Engineer: An exposed phenylalanine sits on a helix beside a strand of our target, a bacterial DUF4911 domain-containing protein. The binder is a 94-residue minibinder.

Target sequence: MSDLLVYQLEFSEKGDLESAFELLIDEKGVTSCAVEIEARTARFLAPETAGRALVERIYGIGGLRWCSRHPVSPTSGQPKPNPPPKDS

Starting binder: EKNYLADVKITNPKGEEIKLDSVFIKAIDEDNDPLIIRVPLNAKKYGKDDKTYIKVEKAILKAKDLEKGKTYKKNVKILYGDEVIETIVTITIQ

The two are predicted to dock like this:
């Protein structure tokens, strides 16, 4: 049994993100992943050991600017509120 | 696993539409089968600055054996912001 962490990664270029993305898709230890191409960021859910190993592999590909990790926020079955404010 | 073009609607358990915060999601459905959702680049977007939300109407799905013309409802946990949230993904295969 292991605690799940949210890893967030930011890349220098979209191409760097795309390379890391191919690895994340195929990784069986990653059961949840979300990618924002325009921001060149990826987030994935993994246990500490597997997630750290993945970050090291991604770091070795190149182009990773930074990463962070933190515990999964408690889920209540509710999504975050609708998009923010007045602008469309 | 195969790629399918589908009409897709994603809601919370109350049936309220969820606008995604990402164009690509990998998740596991209630049967422990992978579900990969790719939202088209031309999907309608909302918000501004660094926070863009995407209305999902059509998507390319990679999943196990779905049938053309059928509608499926899958309970799926997705990564949304810093949370794992419960969703219902309603899929109609084209």
């Amino acid at each position: 049994m292991s605690d799940l962490l949210v890893y967030q990664l930011e890349f220098s270029e979209k191409g760097d993100l795309e390379s890391a993305f191919e690895l994340l898709i195929d990784e069986k230890g990653v059961t949840s992943c979300a990618v924002e191409i325009e921001a060149r960021t990826a987030r994935f859910l993994a246990p500490e050991t597997a997630g750290r190993a993945l970050v090291e592999r991604i770091y070795g590909i190149g182009g990773l600017r930074w990463c962070s990790r933190h515990p999964v926020s408690p889920t209540s079955g509710q999504p975050k509120p609708n998009p923010p404010p007045k602008d469309s | 696993e195969k790629n399918y073009l589908a009409d897709v609607k994603i809601t919370n358990p109350k049936g309220e539409e969820i606008k995604l915060d990402s164009v690509f999601i990998k998740a596991i459905d209630e049967d422990n089968d992978p579900l990969i959702i790719r939202v088209p680049l031309n999907a309608k977007k909302y918000g501004k600055d660094d926070k863009t939300y995407i209305k999902v109407e059509k998507a390319i799905l990679k999943a196990k054996d779905l049938e053309k013309g059928k509608t499926y409802k899958k309970n799926v946990k997705i990564l949304y912001g810093d949370e794992v949230i419960e969703t219902i993904v309603t899929i109609t295969i084209q």

How do they meet?

Analyst: Every structure and outcome here is computed, and none is measured. That phenylalanine is target F21, and binder F24 rests against it. The binder's second strand pairs with the target's backbone at C33 and V35, while binder K26 hydrogen-bonds to the backbone of target I25, E27 and V30. Elsewhere, binder L79 lies against target V6, R43 and F44.

Engineer: What does F24W+D82P do to the binder?

Analyst: It outperforms the start in silico by a large margin, and both substitutions are carried forward. W24 keeps the backbone bond to target V35 and the contact with F21, leaves I25, and reaches L17, E18 and I37. In a binder loop, P82 gives up the aspartate's hydrogen bonds to target H70 and S73. The pose shifts, with binder S22 gaining a backbone bond to target I37 and binder D21 losing its salt bridge to target R43. The larger ring plausibly fills the space between helix and strand better, but this design cannot apportion the credit.

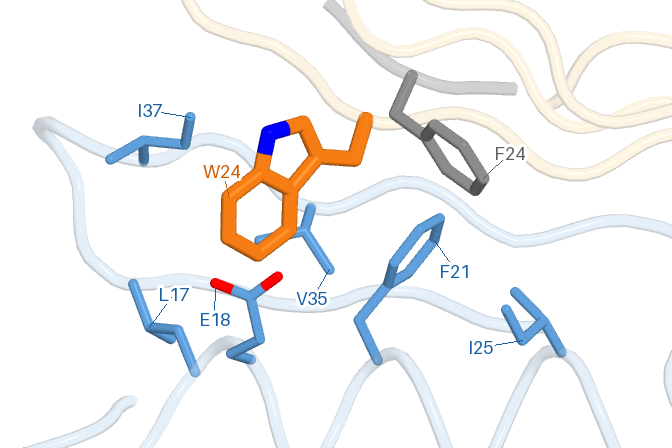
Binder F24W, with the old side chain gray, the new one orange, and target L17, E18, F21, I25, V35 and I37 blue. Here and below, any dashes link polar atoms that lie close in one sampled model; the text goes by what most predictions agree on, which may be fewer bonds.

Engineer: From there, what about W24M?

Analyst: It is predicted to bind much more weakly. Methionine still meets target F21 and V35 but loses L17, E18 and I37, and binder S22 loses its backbone bond. A slim, flexible chain apparently cannot cover the surface that the broad indole does.

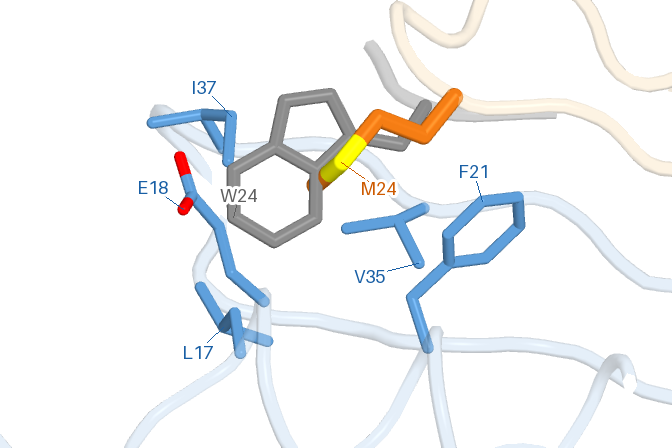
Binder W24M beside target L17, E18, F21, V35 and I37.

Engineer: And K26F+I36F, on the second and third strands?

Analyst: The pair comes out far behind in the prediction. There is no reliable pose from which to read new contacts. Phenylalanine cannot replace the lysine's side-chain hydrogen bonds, and a ring at binder position 36 might crowd target F21 and I25, where isoleucine fits. Either could be responsible.

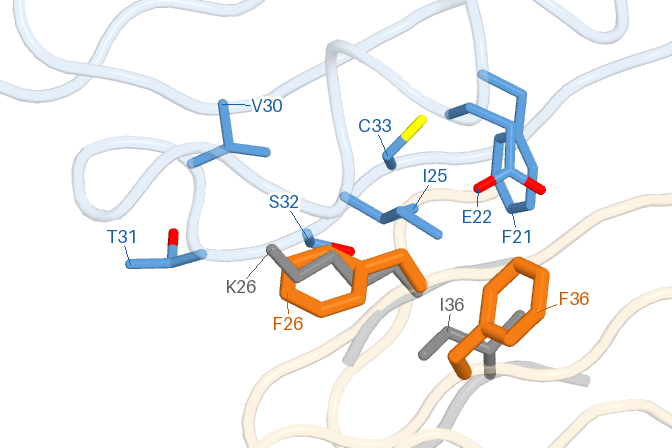
Binder K26F+I36F with target F21, E22, I25 and V30 through C33.

Engineer: How does R38K+L79I fare?

Analyst: It underperforms the best design so far in silico. Binder K38 stays against target F21, but its salt bridge goes to E18 where the arginine's goes to E22. Binder I79 keeps target R43 and F44 while trading V6 and L45 for S32, C33 and A34. Charge and hydrophobic character are conserved, so shape probably matters at one or both positions.

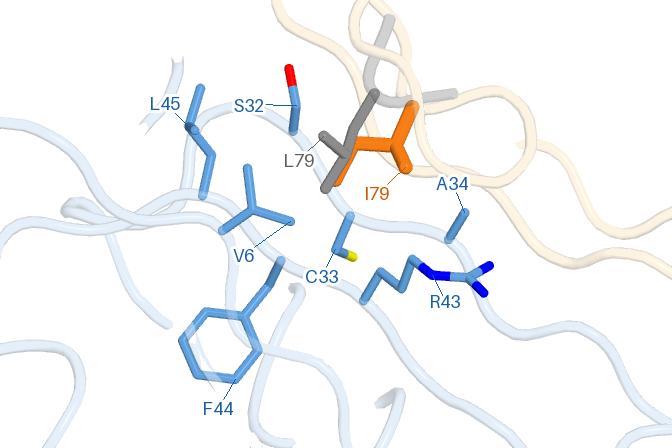
Binder L79I among target V6, S32 through A34, and R43 through L45.

Engineer: What happens with K14L+K26E?

Analyst: This is expected to be a far weaker binder, and its placement is uncertain. Binder K14 is a loop residue with no lasting target contact. K26E is the likelier cause, since it offers a carboxylate to backbone oxygens that need a hydrogen-bond donor, though it is not isolated here.

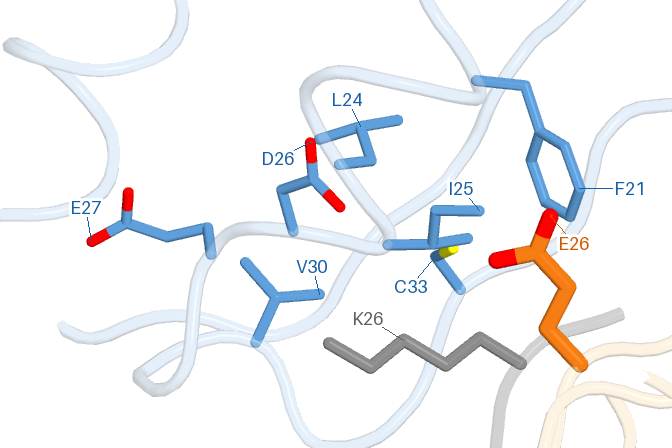
Binder K26E, laid onto the earlier design's pose, near target F21, L24 through E27, V30 and C33.

Engineer: What about the loop substitutions E16D+S22E?

Analyst: Together they are computed to be strongly unfavorable, with no dependable pose. Binder S22 bonds to the backbone of target I37 and lies against E38, so a glutamate there could meet charge repulsion. Binder E16 has no persistent contact, but its substitution may contribute too.

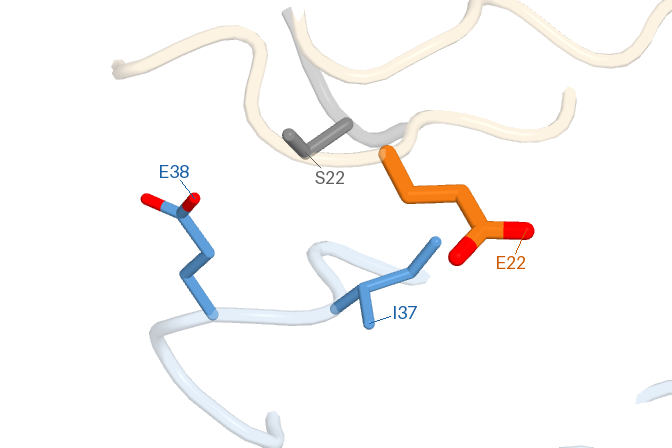
Binder S22E, laid onto the earlier design's pose, beside target I37 and E38.

Engineer: And K77E, on the seventh strand?

Analyst: It falls far behind in the prediction. Binder K77 makes a backbone hydrogen bond to target S32, whereas glutamate only grazes that residue. The charge reversal may disturb how this strand sits, which would cost the bond indirectly.

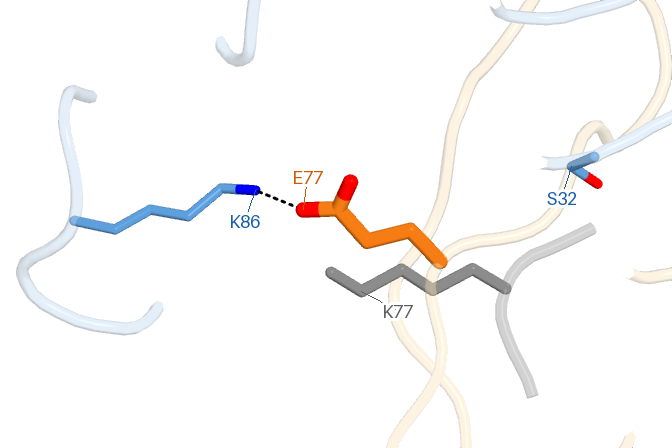
Binder K77E with target S32 and K86.

Engineer: What does E86H do on the eighth strand?

Analyst: Predicted binding is essentially unchanged, and the binder keeps E86. Neither side chain holds a contact with the target, which probably explains the tolerance.

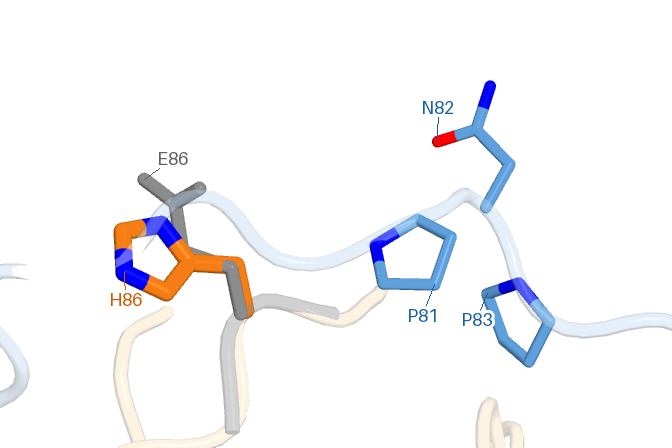
Binder E86H with target P81, N82 and P83.

Engineer: How about K26T?

Analyst: It is predicted to bind far more weakly, and no trustworthy pose emerges. This design isolates the lysine. Threonine is probably too short to reach the backbone of target I25, E27 and V30, and it lacks the positive charge that suits carbonyls at the end of a helix. The phenylalanine and glutamate designs also lack that long, charged donor.

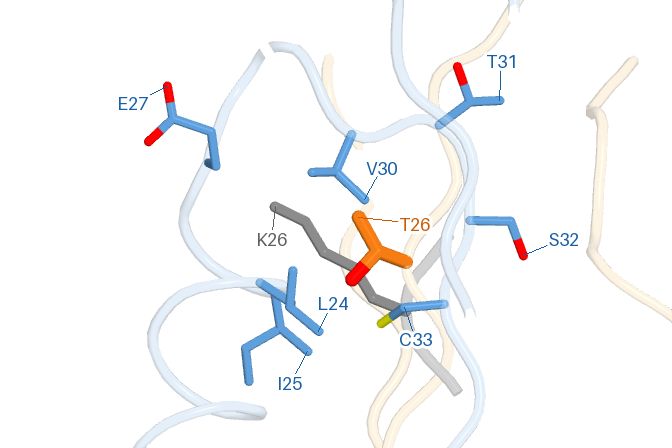
Binder K26T near target L24, I25, E27 and V30 through C33.

Engineer: What comes of R38M+V84S?

Analyst: It underperforms heavily in silico and cannot be placed with confidence. Methionine cannot make binder R38's salt bridge to target E22, and serine offers less nonpolar surface than binder V84 presents to target L45 and V72. Either loss could matter.

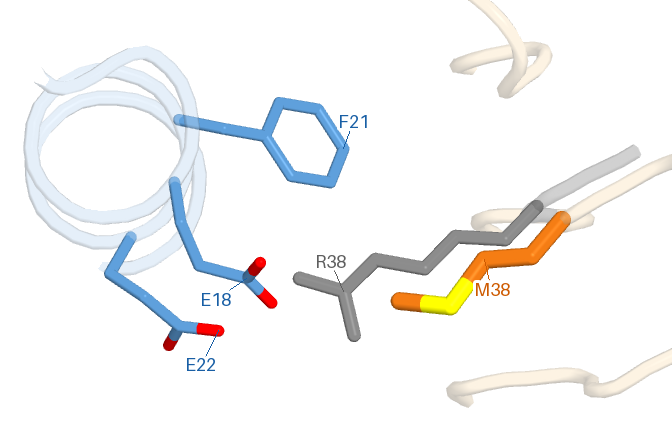
Binder R38M, laid onto the earlier design's pose, beside target E18, F21 and E22.

Engineer: And E16V by itself?

Analyst: It is expected to be a much weaker binder, again without a reliable pose. The contacts do not explain this, because binder E16 has no steady partner on the target. It also cautions against blaming S22E alone for the earlier pair.

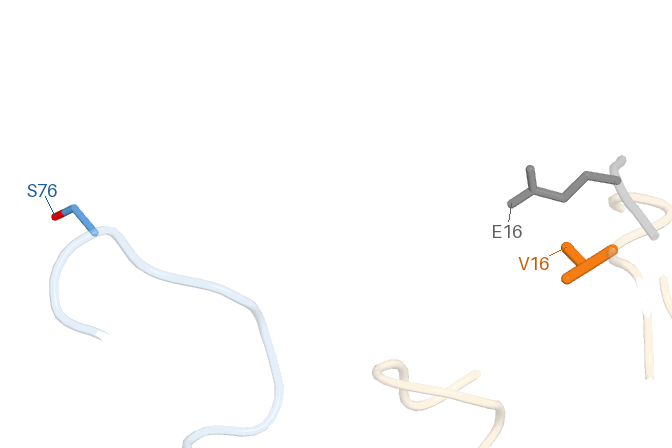
Binder E16V with target S76.

Engineer: What about P13E, nearby in the sequence?

Analyst: It comes out about level in the prediction and is not kept. Neither residue engages the target from this loop. Binder K77 loses its bond to target S32 here too, so that loss alone probably does not account for K77E.

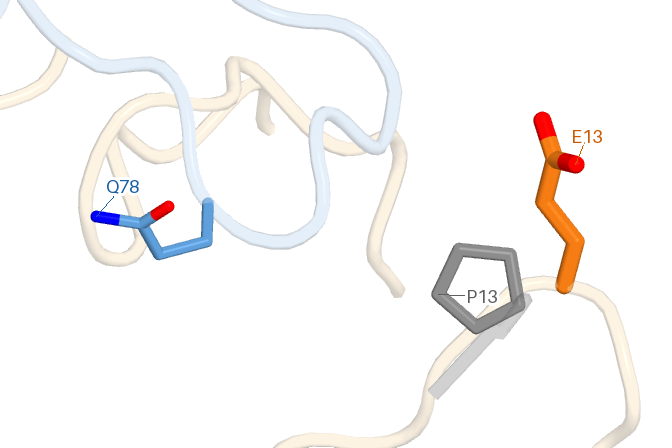
Binder P13E with target Q78.

Engineer: How does W24F+K77P compare?

Analyst: It is computed to be highly unfavorable. The binder slides along the target strand: F24 bonds to the backbone of target C33 instead of V35, and binder K26 to target T31 instead of C33. The smaller ring keeps target F21 but leaves L17, E18 and I37. Binder P77, lacking a backbone NH, only brushes target L4, S32 and L45. Either substitution might promote the slip.

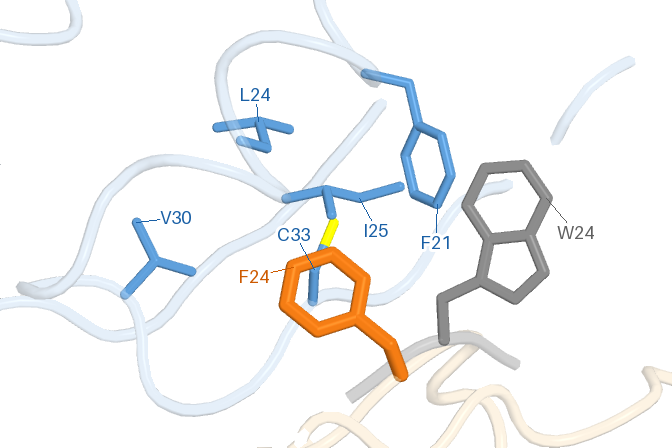
Binder W24F, with the old binder laid onto the new pose, among target F21, L24, I25, V30 and C33.

Engineer: And L41I?

Analyst: It makes no appreciable difference in silico, so L41 stays. In this binder loop, leucine rests on target I37, while isoleucine just skims target E38. The leucine's contact seems dispensable, perhaps because binder W24 also covers I37.

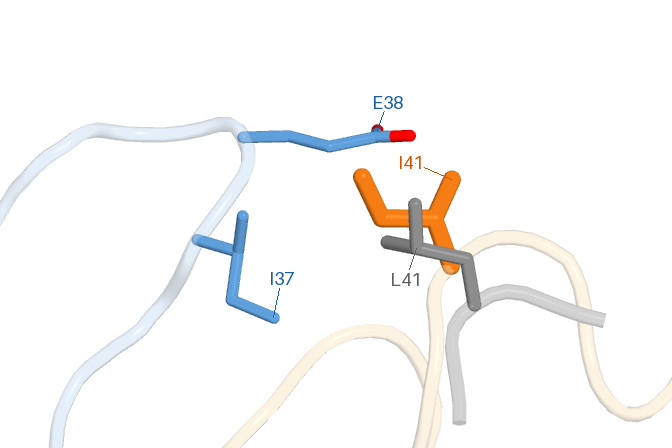
Binder L41I beside target I37 and E38.

Engineer: What does E83M do?

Analyst: It is predicted to bind more tightly and becomes the best design so far. On the binder's eighth strand, glutamate hardly reaches target V72, S73 and P74, whereas methionine settles against T75 and P79. A flexible nonpolar chain plausibly suits this proline-rich loop. The pose shifts as well: binder D21 regains its salt bridge to target R43, and binder S22 trades its backbone bond with target I37 for contact with A34 and a hydrogen bond to R43.

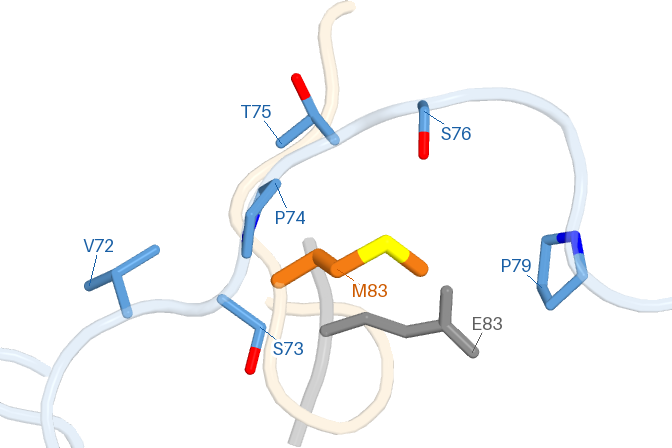
Binder E83M with target V72 through S76 and P79.

Engineer: With M83 in place, what about K77D+G81A?

Analyst: That design comes out far behind in the prediction. Binder position 77 has only a glancing contact with target S32 before and after. Binder G81's backbone hydrogen bond to target R43 gives way to simple packing by alanine, and binder Y46 loses target P85. The loop may need glycine's flexibility, but K77E suggests that an acid at 77 could be costly by itself.

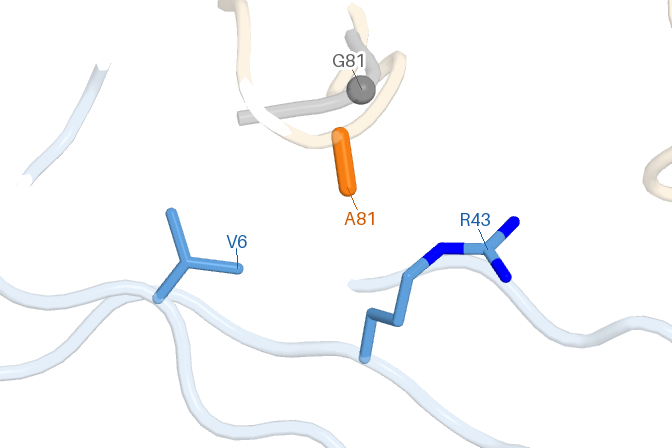
Binder G81A beside target V6 and R43.

Engineer: And Y80F?

Analyst: It is expected to be a weaker binder. Binder Y80 touches target R43 only lightly, and phenylalanine keeps no regular contact. The pose moves, binder D21 and S22 lose their bonds to target R43, and binder K45 loses its salt bridge to target E38. The hydroxyl may support that polar arrangement indirectly.

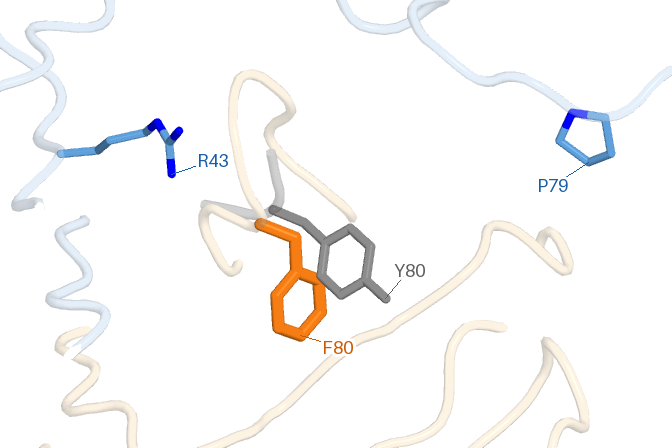
Binder Y80F with target R43 and P79.

Engineer: How does K45Q+P82S turn out?

Analyst: It underperforms by a wide margin in silico, leaving the pose unresolved. In the best design so far, binder K45 pairs with target E38 and bonds to the backbone of target K86, while binder P82 bonds to the backbone of target S73. Glutamine removes a charge and serine may loosen the loop, but their effects cannot be separated.

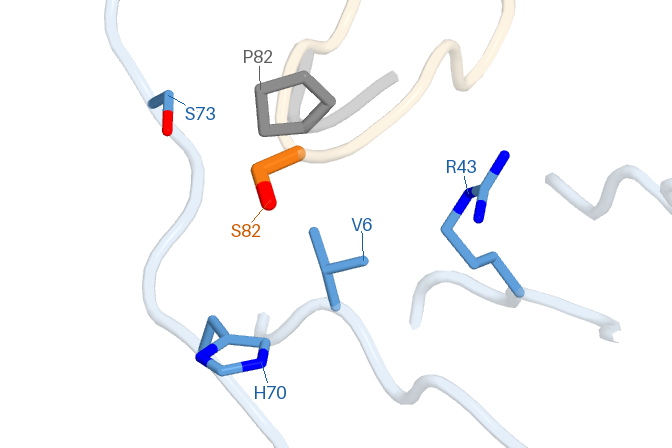
Binder P82S near target V6, R43, H70 and S73.

Engineer: What about S22R+Y46F?

Analyst: It is predicted to bind much more weakly. Binder R22 gains a salt bridge to target E38 and a backbone bond to I37, but in the shifted pose binder D21 loses target R43 and binder V23 loses its backbone bond to target V35. Binder F46 also lacks the tyrosine's contacts with target P83, P84 and P85. Whichever substitution drives this, the gains apparently do not repay the losses.

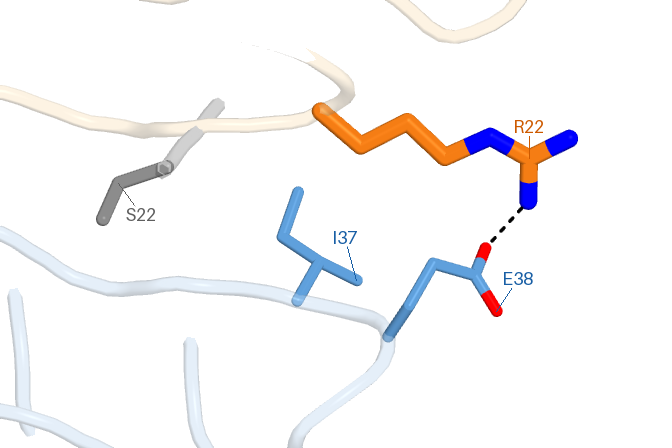
Binder S22R, with the old binder laid onto the new pose, beside target I37 and E38.

Engineer: Which design is best overall?

Analyst: The one carrying F24W+D82P+E83M, which comes out far ahead of the start in the prediction and has a confidently modelled interface.

Final binder: EKNYLADVKITNPKGEEIKLDSVWIKAIDEDNDPLIIRVPLNAKKYGKDDKTYIKVEKAILKAKDLEKGKTYKKNVKILYGPMVIETIVTITIQ

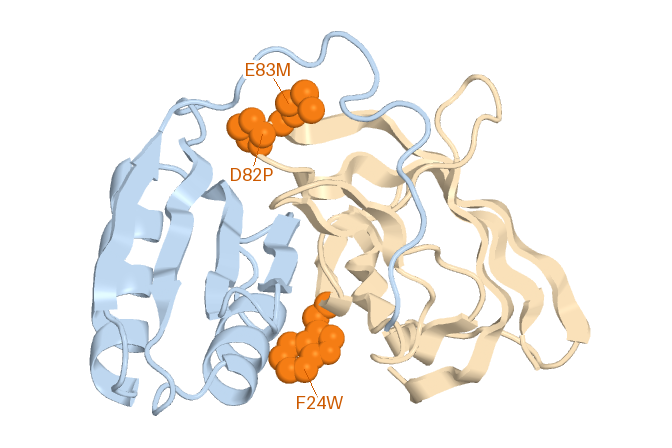
The whole final complex, with the target pale blue, the binder pale orange, and the side chains from F24W+D82P+E83M as orange spheres.

Engineer: So what does this target want from a binder?

Analyst: The predictions favor a binder strand paired with target C33 and V35 and carrying two key side chains. One is a broad aromatic, W24, spanning target L17, F21 and I37. The other is a long, positive donor, K26, reaching the backbone at the end of the target helix.

Around that core, they favor nonpolar M83 against target T75 and P79, and tyrosine at binder position 80, near where binder D21, S22 and G81 bond to target R43. They also support keeping binder R38 and K45 opposite target E22 and E38, and binder I36, Y46, L79, P82 and V84 for packing, though that evidence comes from paired substitutions.

They disfavor a smaller side chain at binder position 24, replacing K26, an acid at 77, and changes that disrupt the strand pairing. Binder positions 13, 41 and 86 tolerate the substitutions tried, but E16V shows that a residue without a target contact is not always free to change.